# Reading a nanobody interface on ribosomal protein L29

How can a binder grip a helical surface where greasy side chains sit among acidic and basic ones? It must cover the nonpolar patches without crowding them or stranding a charge. Here the binder is a nanobody (VHH), and the target is 50S ribosomal protein L29 from Bacteria candidate phyla.

Target sequence: MFQTDEKYERKLKSLQLELMNLGSLKDKLERQLLYDKLSPGAEKLINIRLVQIRKCYIAKLYQLRDHKDGKTTD

Starting nanobody: QVQLAESGGGLVQAGGSLRLSCAASGRTFDLYGMGWFRQAPGKERDFVAGIWLKNGAIYYADSVKGRFTITRDNYKNTLYLQMDSLKPEDTAVYYCKGLYLDSDTFGSVPVWGQGTLVTVSS

A model of the two together, with the target as the first chain:
Amino acid sequence: MFQTDEKYERKLKSLQLELMNLGSLKDKLERQLLYDKLSPGAEKLINIRLVQIRKCYIAKLYQLRDHKDGKTTD
Amino acid sequence: QVQLAESGGGLVQAGGSLRLSCAASGRTFDLYGMGWFRQAPGKERDFVAGIWLKNGAIYYADSVKGRFTITRDNYKNTLYLQMDSLKPEDTAVYYCKGLYLDSDTFGSVPVWGQGTLVTVSS
């Protein structure tokens, strides 16, 4: 029970860190598309990466929600 | 789809002011960024100022910082560029750019207005 709470908190922190890192990268690439003078090739590459990151970000949000909903205290 | 319409360009003397408007219409709830670019004759299109709509962060090119101001109305569908202390080198066609999220592909789609001419005479 004590170890289970520690395991829950480690997983929660790991998911939150992964979301923060994905969100940071997503935000950086969105800003590049908005503010930077980019070649058409660079715009295409950034957009391809954004599609992948957006999909991963959403999937990680669901993992975080499911982890929180799975806790059975109270 | 999203459409952008610029207005407010014209002829002004050096030291004068103009206010440009960019009205966005269509599926505007997916817009995440808007900005102003300009193209002087014989030159490439350059960034002027922009706003990242997620958190309202505003960025200005160094050449216009302190002279130009981005604002938007309460409905968030119209972007303004207040241009003060205008110089002859500000003469250009000014374009509004929008970036929106395509919910089908998760990609970013740029849209551009048709441009509005600003001429600053000395």
């Amino acid at each position: 029970m004590f170890q289970t709470d520690e395991k829950y908190e480690r997983k929660l922190k790991s998911l939150q860190l992964e979301l923060m890192n994905l969100g940071s990268l997503k935000d950086k690439l969105e800003r590049q598309l908005l503010y930077d003078k980019l070649s058409p090739g660079a715009e295409k590459l950034i957009n391809i990466r954004l599609v992948q990151i957006r999909k991963c970000y959403i999937a990680k949000l669901y993992q975080l929600r499911d982890h929180k909903d799975g806790k059975t205290t109270d | 789809q999203v459409q952008l319409a610029e207005s407010g360009g014209g002829l002004v003397q050096a030291g004068g002011s103009l206010r440009l408007s960019c009205a966005a219409s269509g599926r505007t709830f997916d817009l995440y960024g808007m900005g102003w670019f300009r193209q002087a004759p014989g030159k490439e299109r350059d960034f002027v100022a922009g706003i990242w709509l997620k958190n309202g962060a505003i960025y200005y090119a160094d050449s216009v910082k302190g002279r130009f101001t981005i604002t938007r109305d309460n409905y968030k569908n119209t972007l303004y560029l207040q241009m003060d202390s205008l110089k002859p080198e500000d003469t250009a066609v000014y374009y509004c750019k929008g970036l929106y999220l395509d919910s089908d592909t998760f990609g970013s789609v740029p849209v551009w207005g048709q441009g509005t001419l600003v001429t600053v005479s000395s």

All structures and outcomes are computed, and none has been measured in an experiment. Residues are numbered sequentially along each chain, not by an antibody scheme. Each trial mutates the running best and is compared with it, and only improvements are carried forward.

## Trial 1

Q: Is predicted binding lost with S108E?

A: Yes, it declines. In CDR3, S108 hydrogen-bonds to target R54 and, through its backbone, to target N47. Glutamate might seem a natural partner for arginine, but the variant has no reliable pose. The longer, charged side chain may not fit here.

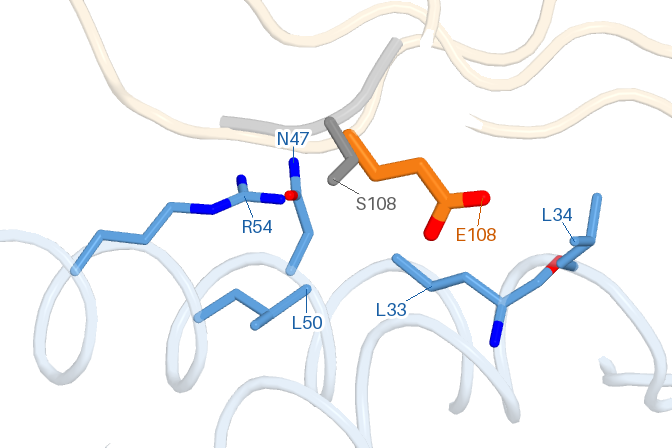
S108E laid onto the earlier pose near target N47 and R54, with the old side chain gray, the new one orange and target residues blue. Here and below, any dashes link polar atoms that lie close in one sampled model; the discussion ignores those that don't recur across predictions.

## Trial 2

Q: Should P110I be avoided?

A: No, it boosts predicted binding and joins the running best. CDR3's P110 has no lasting contact, whereas isoleucine rests against target E43, plausibly along its nonpolar stem. Elsewhere, binder W52 gains target L34, and binder K54 forms a salt bridge with target E30.

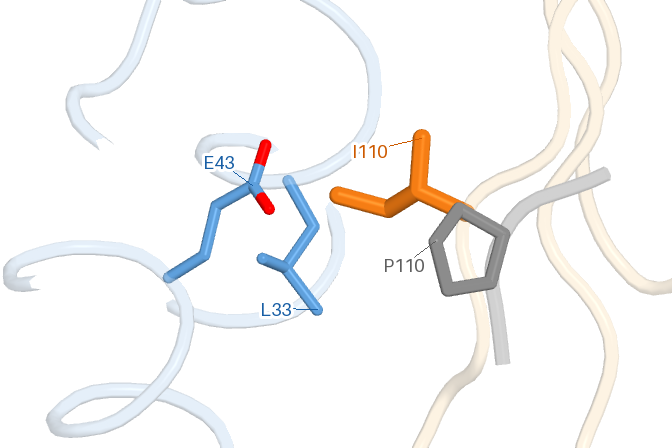
P110I with target L33 and E43.

## Trial 3

Q: Tighter or looser binding after W52F?

A: Tighter, in the model, so F52 stays. This CDR2 tryptophan lies against target E30, R31 and L34. Phenylalanine keeps those contacts and adds target Y35, although binder K54 loses its salt bridge to target D27. The smaller ring seems to sit better.

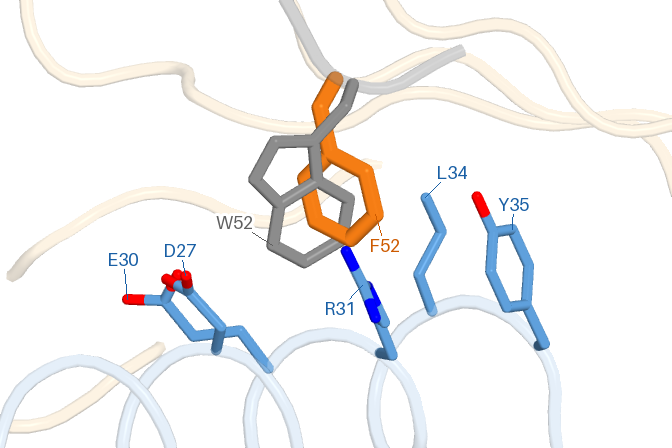
W52F with target D27, E30, R31, L34 and Y35.

## Trial 4

Q: Is F52V harmful or helpful?

A: Harmful, by the prediction. Where phenylalanine spans target E30, R31, L34 and Y35, valine only grazes the last two. Being nonpolar is apparently not enough without the reach of a ring.

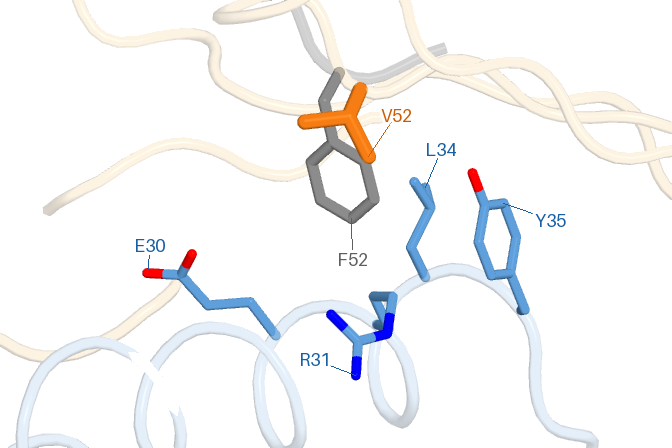
F52V with target E30, R31, L34 and Y35.

## Trial 5

Q: Is binding lost with G35Y?

A: Yes, predicted binding falls sharply. Binder G35, in CDR1, just brushes target L34, and with tyrosine the model finds no convincing pose. The glycine may leave room that the target or the nanobody's own fold needs.

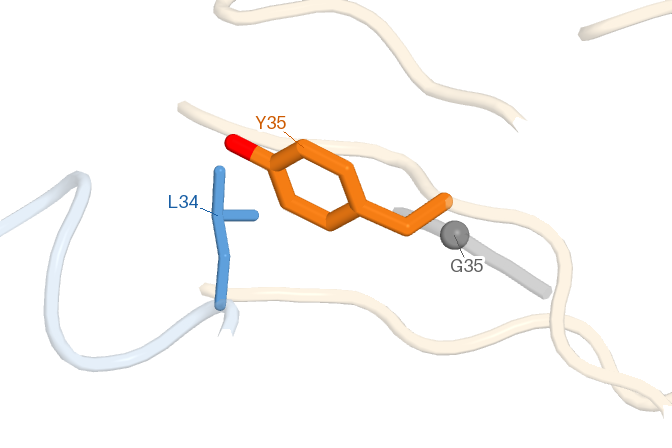
G35Y beside target L34.

## Trial 6

Q: Should V109I be avoided?

A: Not necessarily; it is predicted to be neutral, and V109 remains. Neither side chain at this CDR3 position holds a steady contact with the target, so the extra carbon probably has nothing to cover.

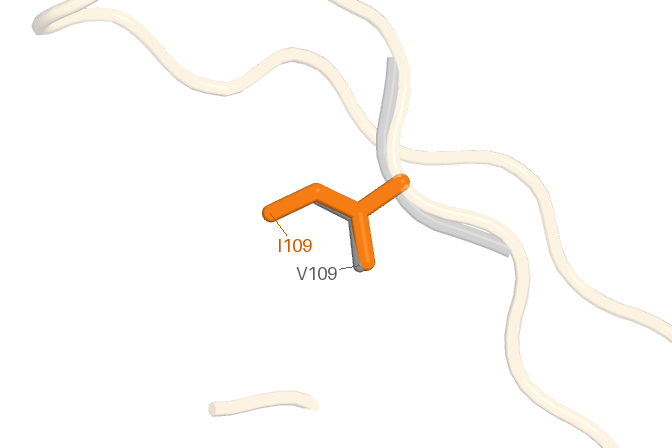
V109I, with no target residue close enough to draw.

## Trial 7

Q: Tighter or looser binding after L99W?

A: Much looser, as modelled. CDR3's L99 nestles against target L33 and L34, a good nonpolar match. Tryptophan yields no dependable pose, which suggests that its double ring overfills the space.

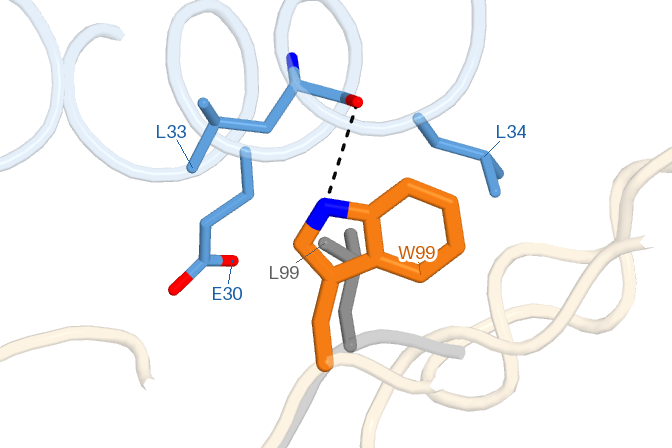
L99W with target E30, L33 and L34.

## Trial 8

Q: Is S108Y harmful or helpful?

A: Very harmful to predicted binding. Tyrosine keeps the backbone bond to target N47, touches target E30, L33 and L50, and hydrogen-bonds to E30. However, serine's bond to target R54 disappears, and binder F106 loses target K55 and I58. The ring appears to win its contacts by displacing the loop.

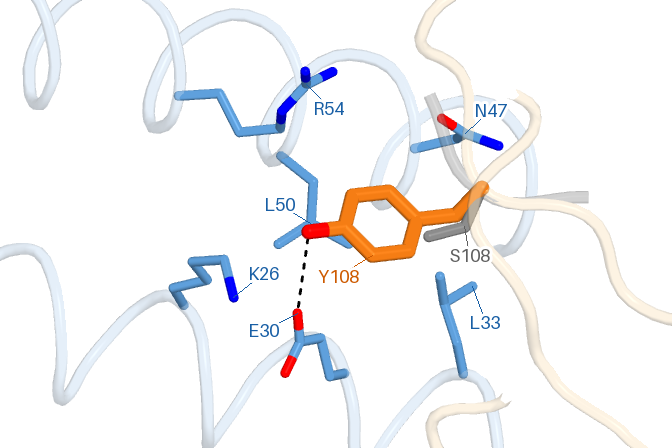
S108Y with target K26, E30, L33, N47, L50 and R54.

## Trial 9

Q: Is binding lost with Y32F and F106L?

A: No, it is predicted to be preserved, though with no gain the pair is set aside. In CDR1, F32 leans on target E30 as tyrosine does, so the hydroxyl seems dispensable. In CDR3, L106 loses target V51 but retains R54, K55 and I58, including the backbone bond to R54.

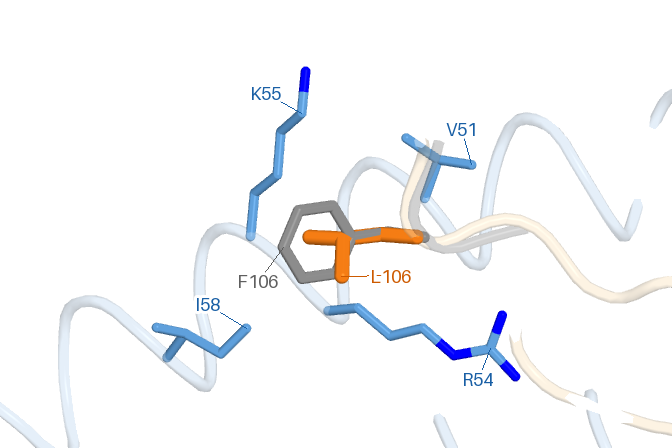
F106L with target V51, R54, K55 and I58.

## Trial 10

Q: Should the pair Y59F and S108Y be avoided?

A: Yes, predicted binding drops steeply. CDR2's F59 keeps tyrosine's contact with target Y35 and adds R31. Y108 again gives up the hydrogen bond to target R54, while binder F106 stops packing against target R54, K55 and I58. S108Y does comparable damage alone, making it the likely cause.

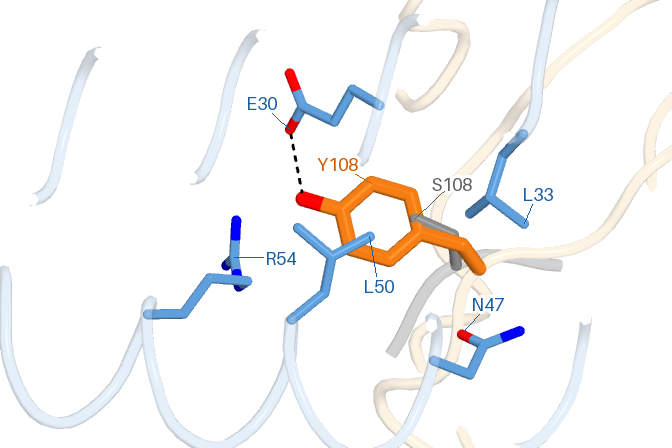
S108Y with target E30, L33, N47, L50 and R54.

## Trial 11

Q: Tighter or looser binding after F106L and G107A?

A: Tighter, according to the model, and both are kept. L106 again holds target R54, K55 and I58 while losing V51. Like glycine, A107 only skims target N47, V51 and R54, so the contacts do not explain the gain. Alanine may steady CDR3, but it is never tested alone.

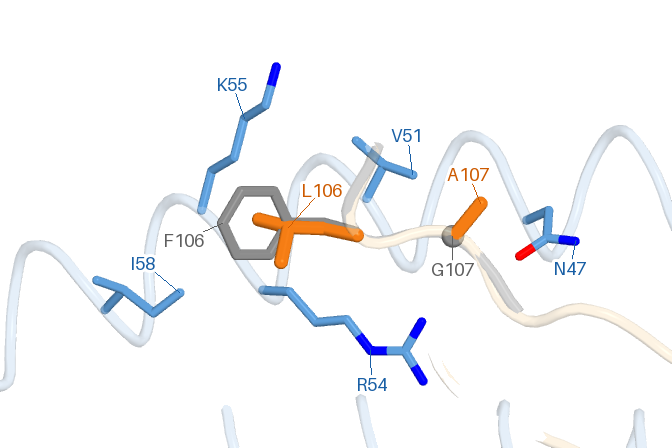
F106L and G107A with target N47, V51, R54, K55 and I58.

## Trial 12

Q: Are L99V and A107L together harmful or helpful?

A: Helpful, the prediction says, and both enter the running best. V99 gives up target L33 but keeps L34. L107 turns alanine's glancing touch into packing against target N47 and V51, and binder F52 gains a backbone hydrogen bond to target Y35. Better nonpolar coverage at 107 is a plausible reason, though either mutation could contribute.

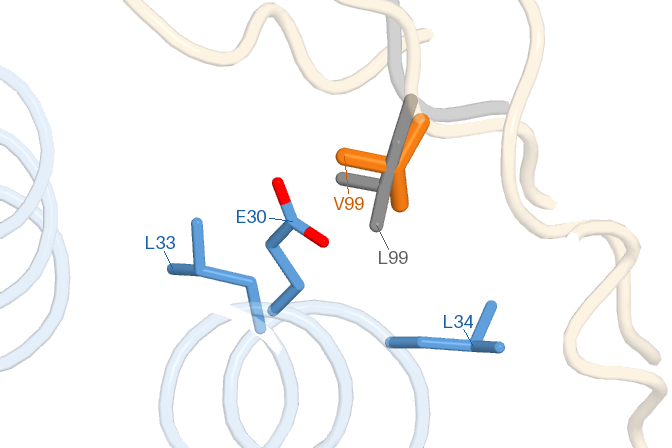
L99V with target E30, L33 and L34.

## Trial 13

Q: Is binding lost with G33L and G50K?

A: Yes, the computed decline is large. Binder G33 in CDR1 and G50 in CDR2 lightly touch target L34 and Y35, respectively, and the variant has no trustworthy pose. Crowding or a buried lysine charge could be responsible, and the two mutations cannot be separated.

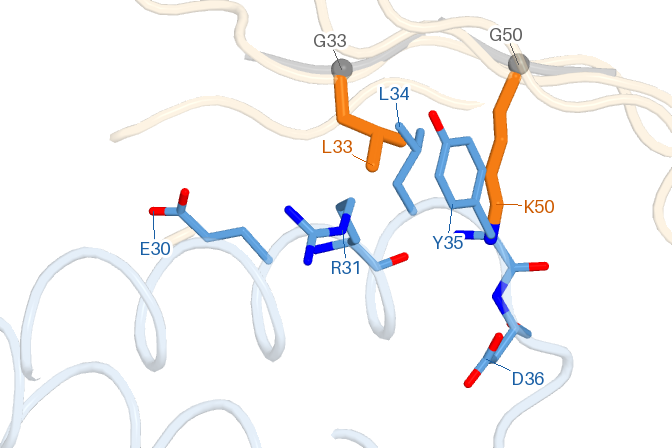
G50K and G33L laid onto the earlier pose, with target E30, R31, L34, Y35 and D36.

## Trial 14

Q: Should the pair L107K and S108N be avoided?

A: Yes, predicted binding drops heavily. K107 keeps target V51 but loses N47. N108 retains serine's hydrogen bonds and adds contacts with target L33, N47 and L50, yet binder L106 loses its backbone bond to target R54. A positive charge near R54, extra bulk at 108, or both may unsettle the loop.

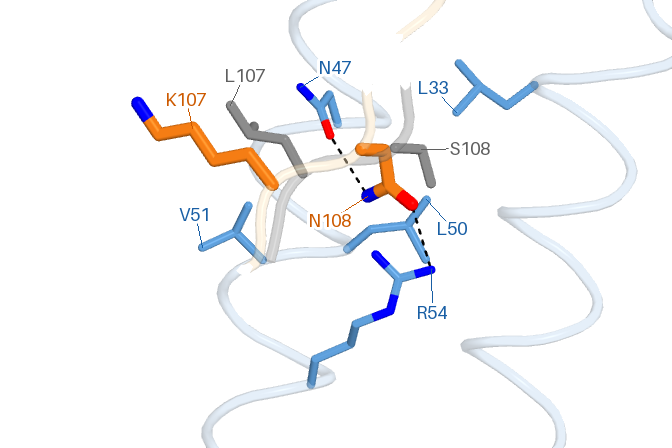
S108N and L107K with target L33, N47, L50, V51 and R54.

## Trial 15

Q: Tighter or looser binding after M34V and S108T?

A: Neither, really, in the model, so the running best stands. Binder residue 34, in CDR1, hardly meets target L34 as either methionine or valine. T108 preserves the bonds to target N47 and R54 and adds contact with L33. A small hydroxyl side chain seems to suit this spot.

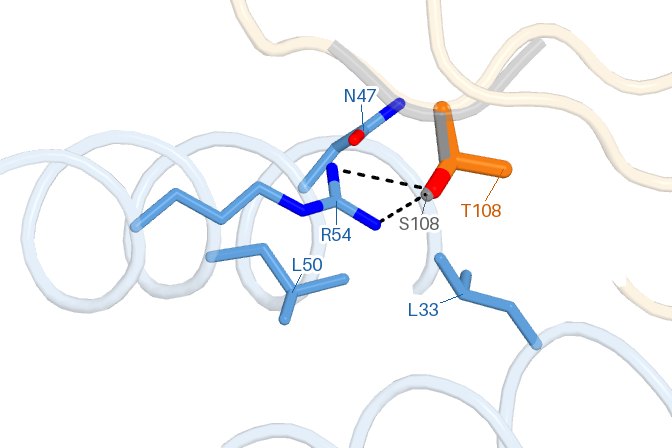
S108T with target L33, N47, L50 and R54.

## Trial 16

Q: Is Y32D harmful or helpful?

A: Harmful, as computed. A ring resting on target E30 gives way to a negative charge beside that glutamate, and the two probably repel. Binder K97 also loses its hydrogen bond to the backbone of target L34.

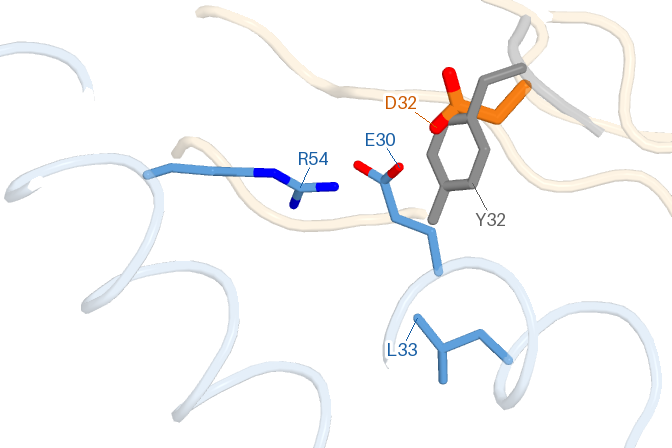
Y32D with target E30, L33 and R54.

## Trial 17

Q: Is binding lost with G33W and I51L?

A: Yes, it is predicted to decline. Unlike glycine, W33 presses on target L34 and Y35 and hydrogen-bonds to Y35, while CDR2's L51 loses isoleucine's faint contact with both. Binder F52 gains packing on target Y35 but loses D27, E30 and R31. The tryptophan may push it aside, though I51L could share the blame.

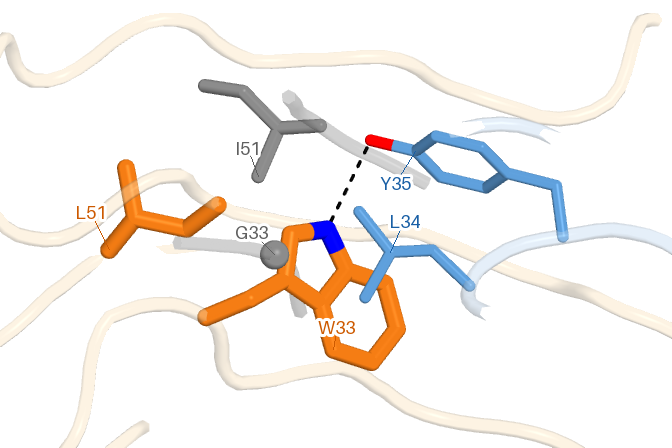
G33W and I51L with target L34 and Y35.

## Trial 18

Q: Should the pair Y32F and V99L be avoided?

A: Yes, modelled binding drops. F32 still lies on target E30 and L99 regains target L33, but binder K97 loses its bond to the backbone of target L34. Y32F is part of a neutral pair in trial 9, which hints, without proving it, that this design prefers valine at 99.

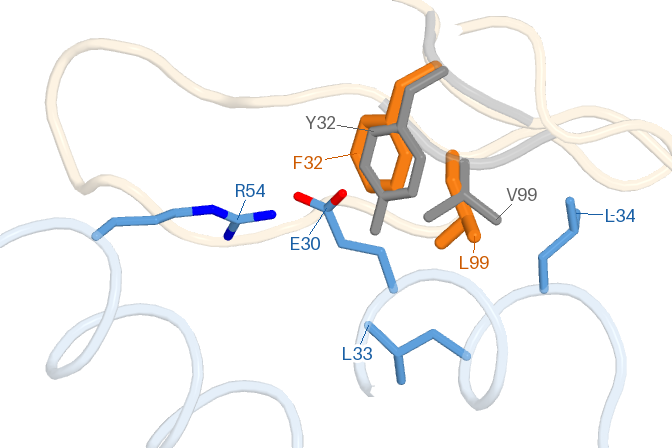
V99L and Y32F with target E30, L33, L34 and R54.

## What this target wants

The overall best is the design from trial 12, carrying W52F, L99V, F106L, G107L and P110I. Its modelled interface is confident, and it is predicted to bind far better than the start.

Final nanobody: QVQLAESGGGLVQAGGSLRLSCAASGRTFDLYGMGWFRQAPGKERDFVAGIFLKNGAIYYADSVKGRFTITRDNYKNTLYLQMDSLKPEDTAVYYCKGVYLDSDTLLSVIVWGQGTLVTVSS

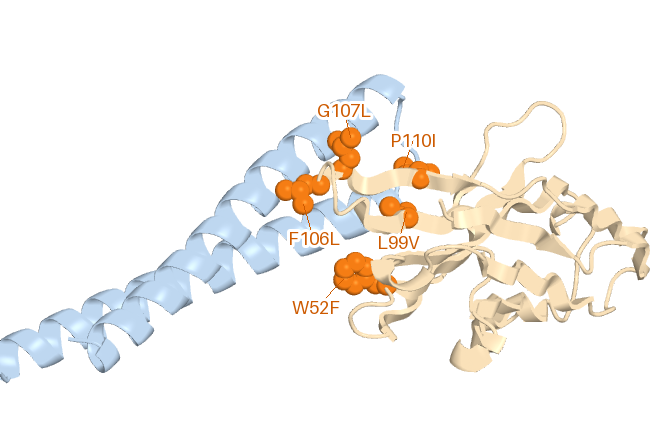
The final complex, with the target pale blue, the binder pale orange and side chains that differ from the start as orange spheres.

Around target E30, R31 and L34, the predictions favor rings at binder positions 32 and 52, with phenylalanine the best tried at 52, and a modest aliphatic side chain at 99. Along the target's E43 to I58 stretch, they favor leucines at 106 and 107, isoleucine at 110, and serine or threonine at 108 to hydrogen-bond with target R54.

Several supporting contacts persist from the start. Binder F47 and Y59 lie against target Y35, and binder K97 bonds to the backbone of target L33. Framework E44 and D46 pair with target K37, and binder K54 with target D27.

The predictions disfavor an acid at binder position 32, valine at 52, and large rings at 35, 99 or 108, as well as glutamate at 108. On the weaker evidence of paired mutations, glycines 33 and 50 are best left alone and lysine kept out of 107. Added contacts seem to help only when their neighbors keep their hold.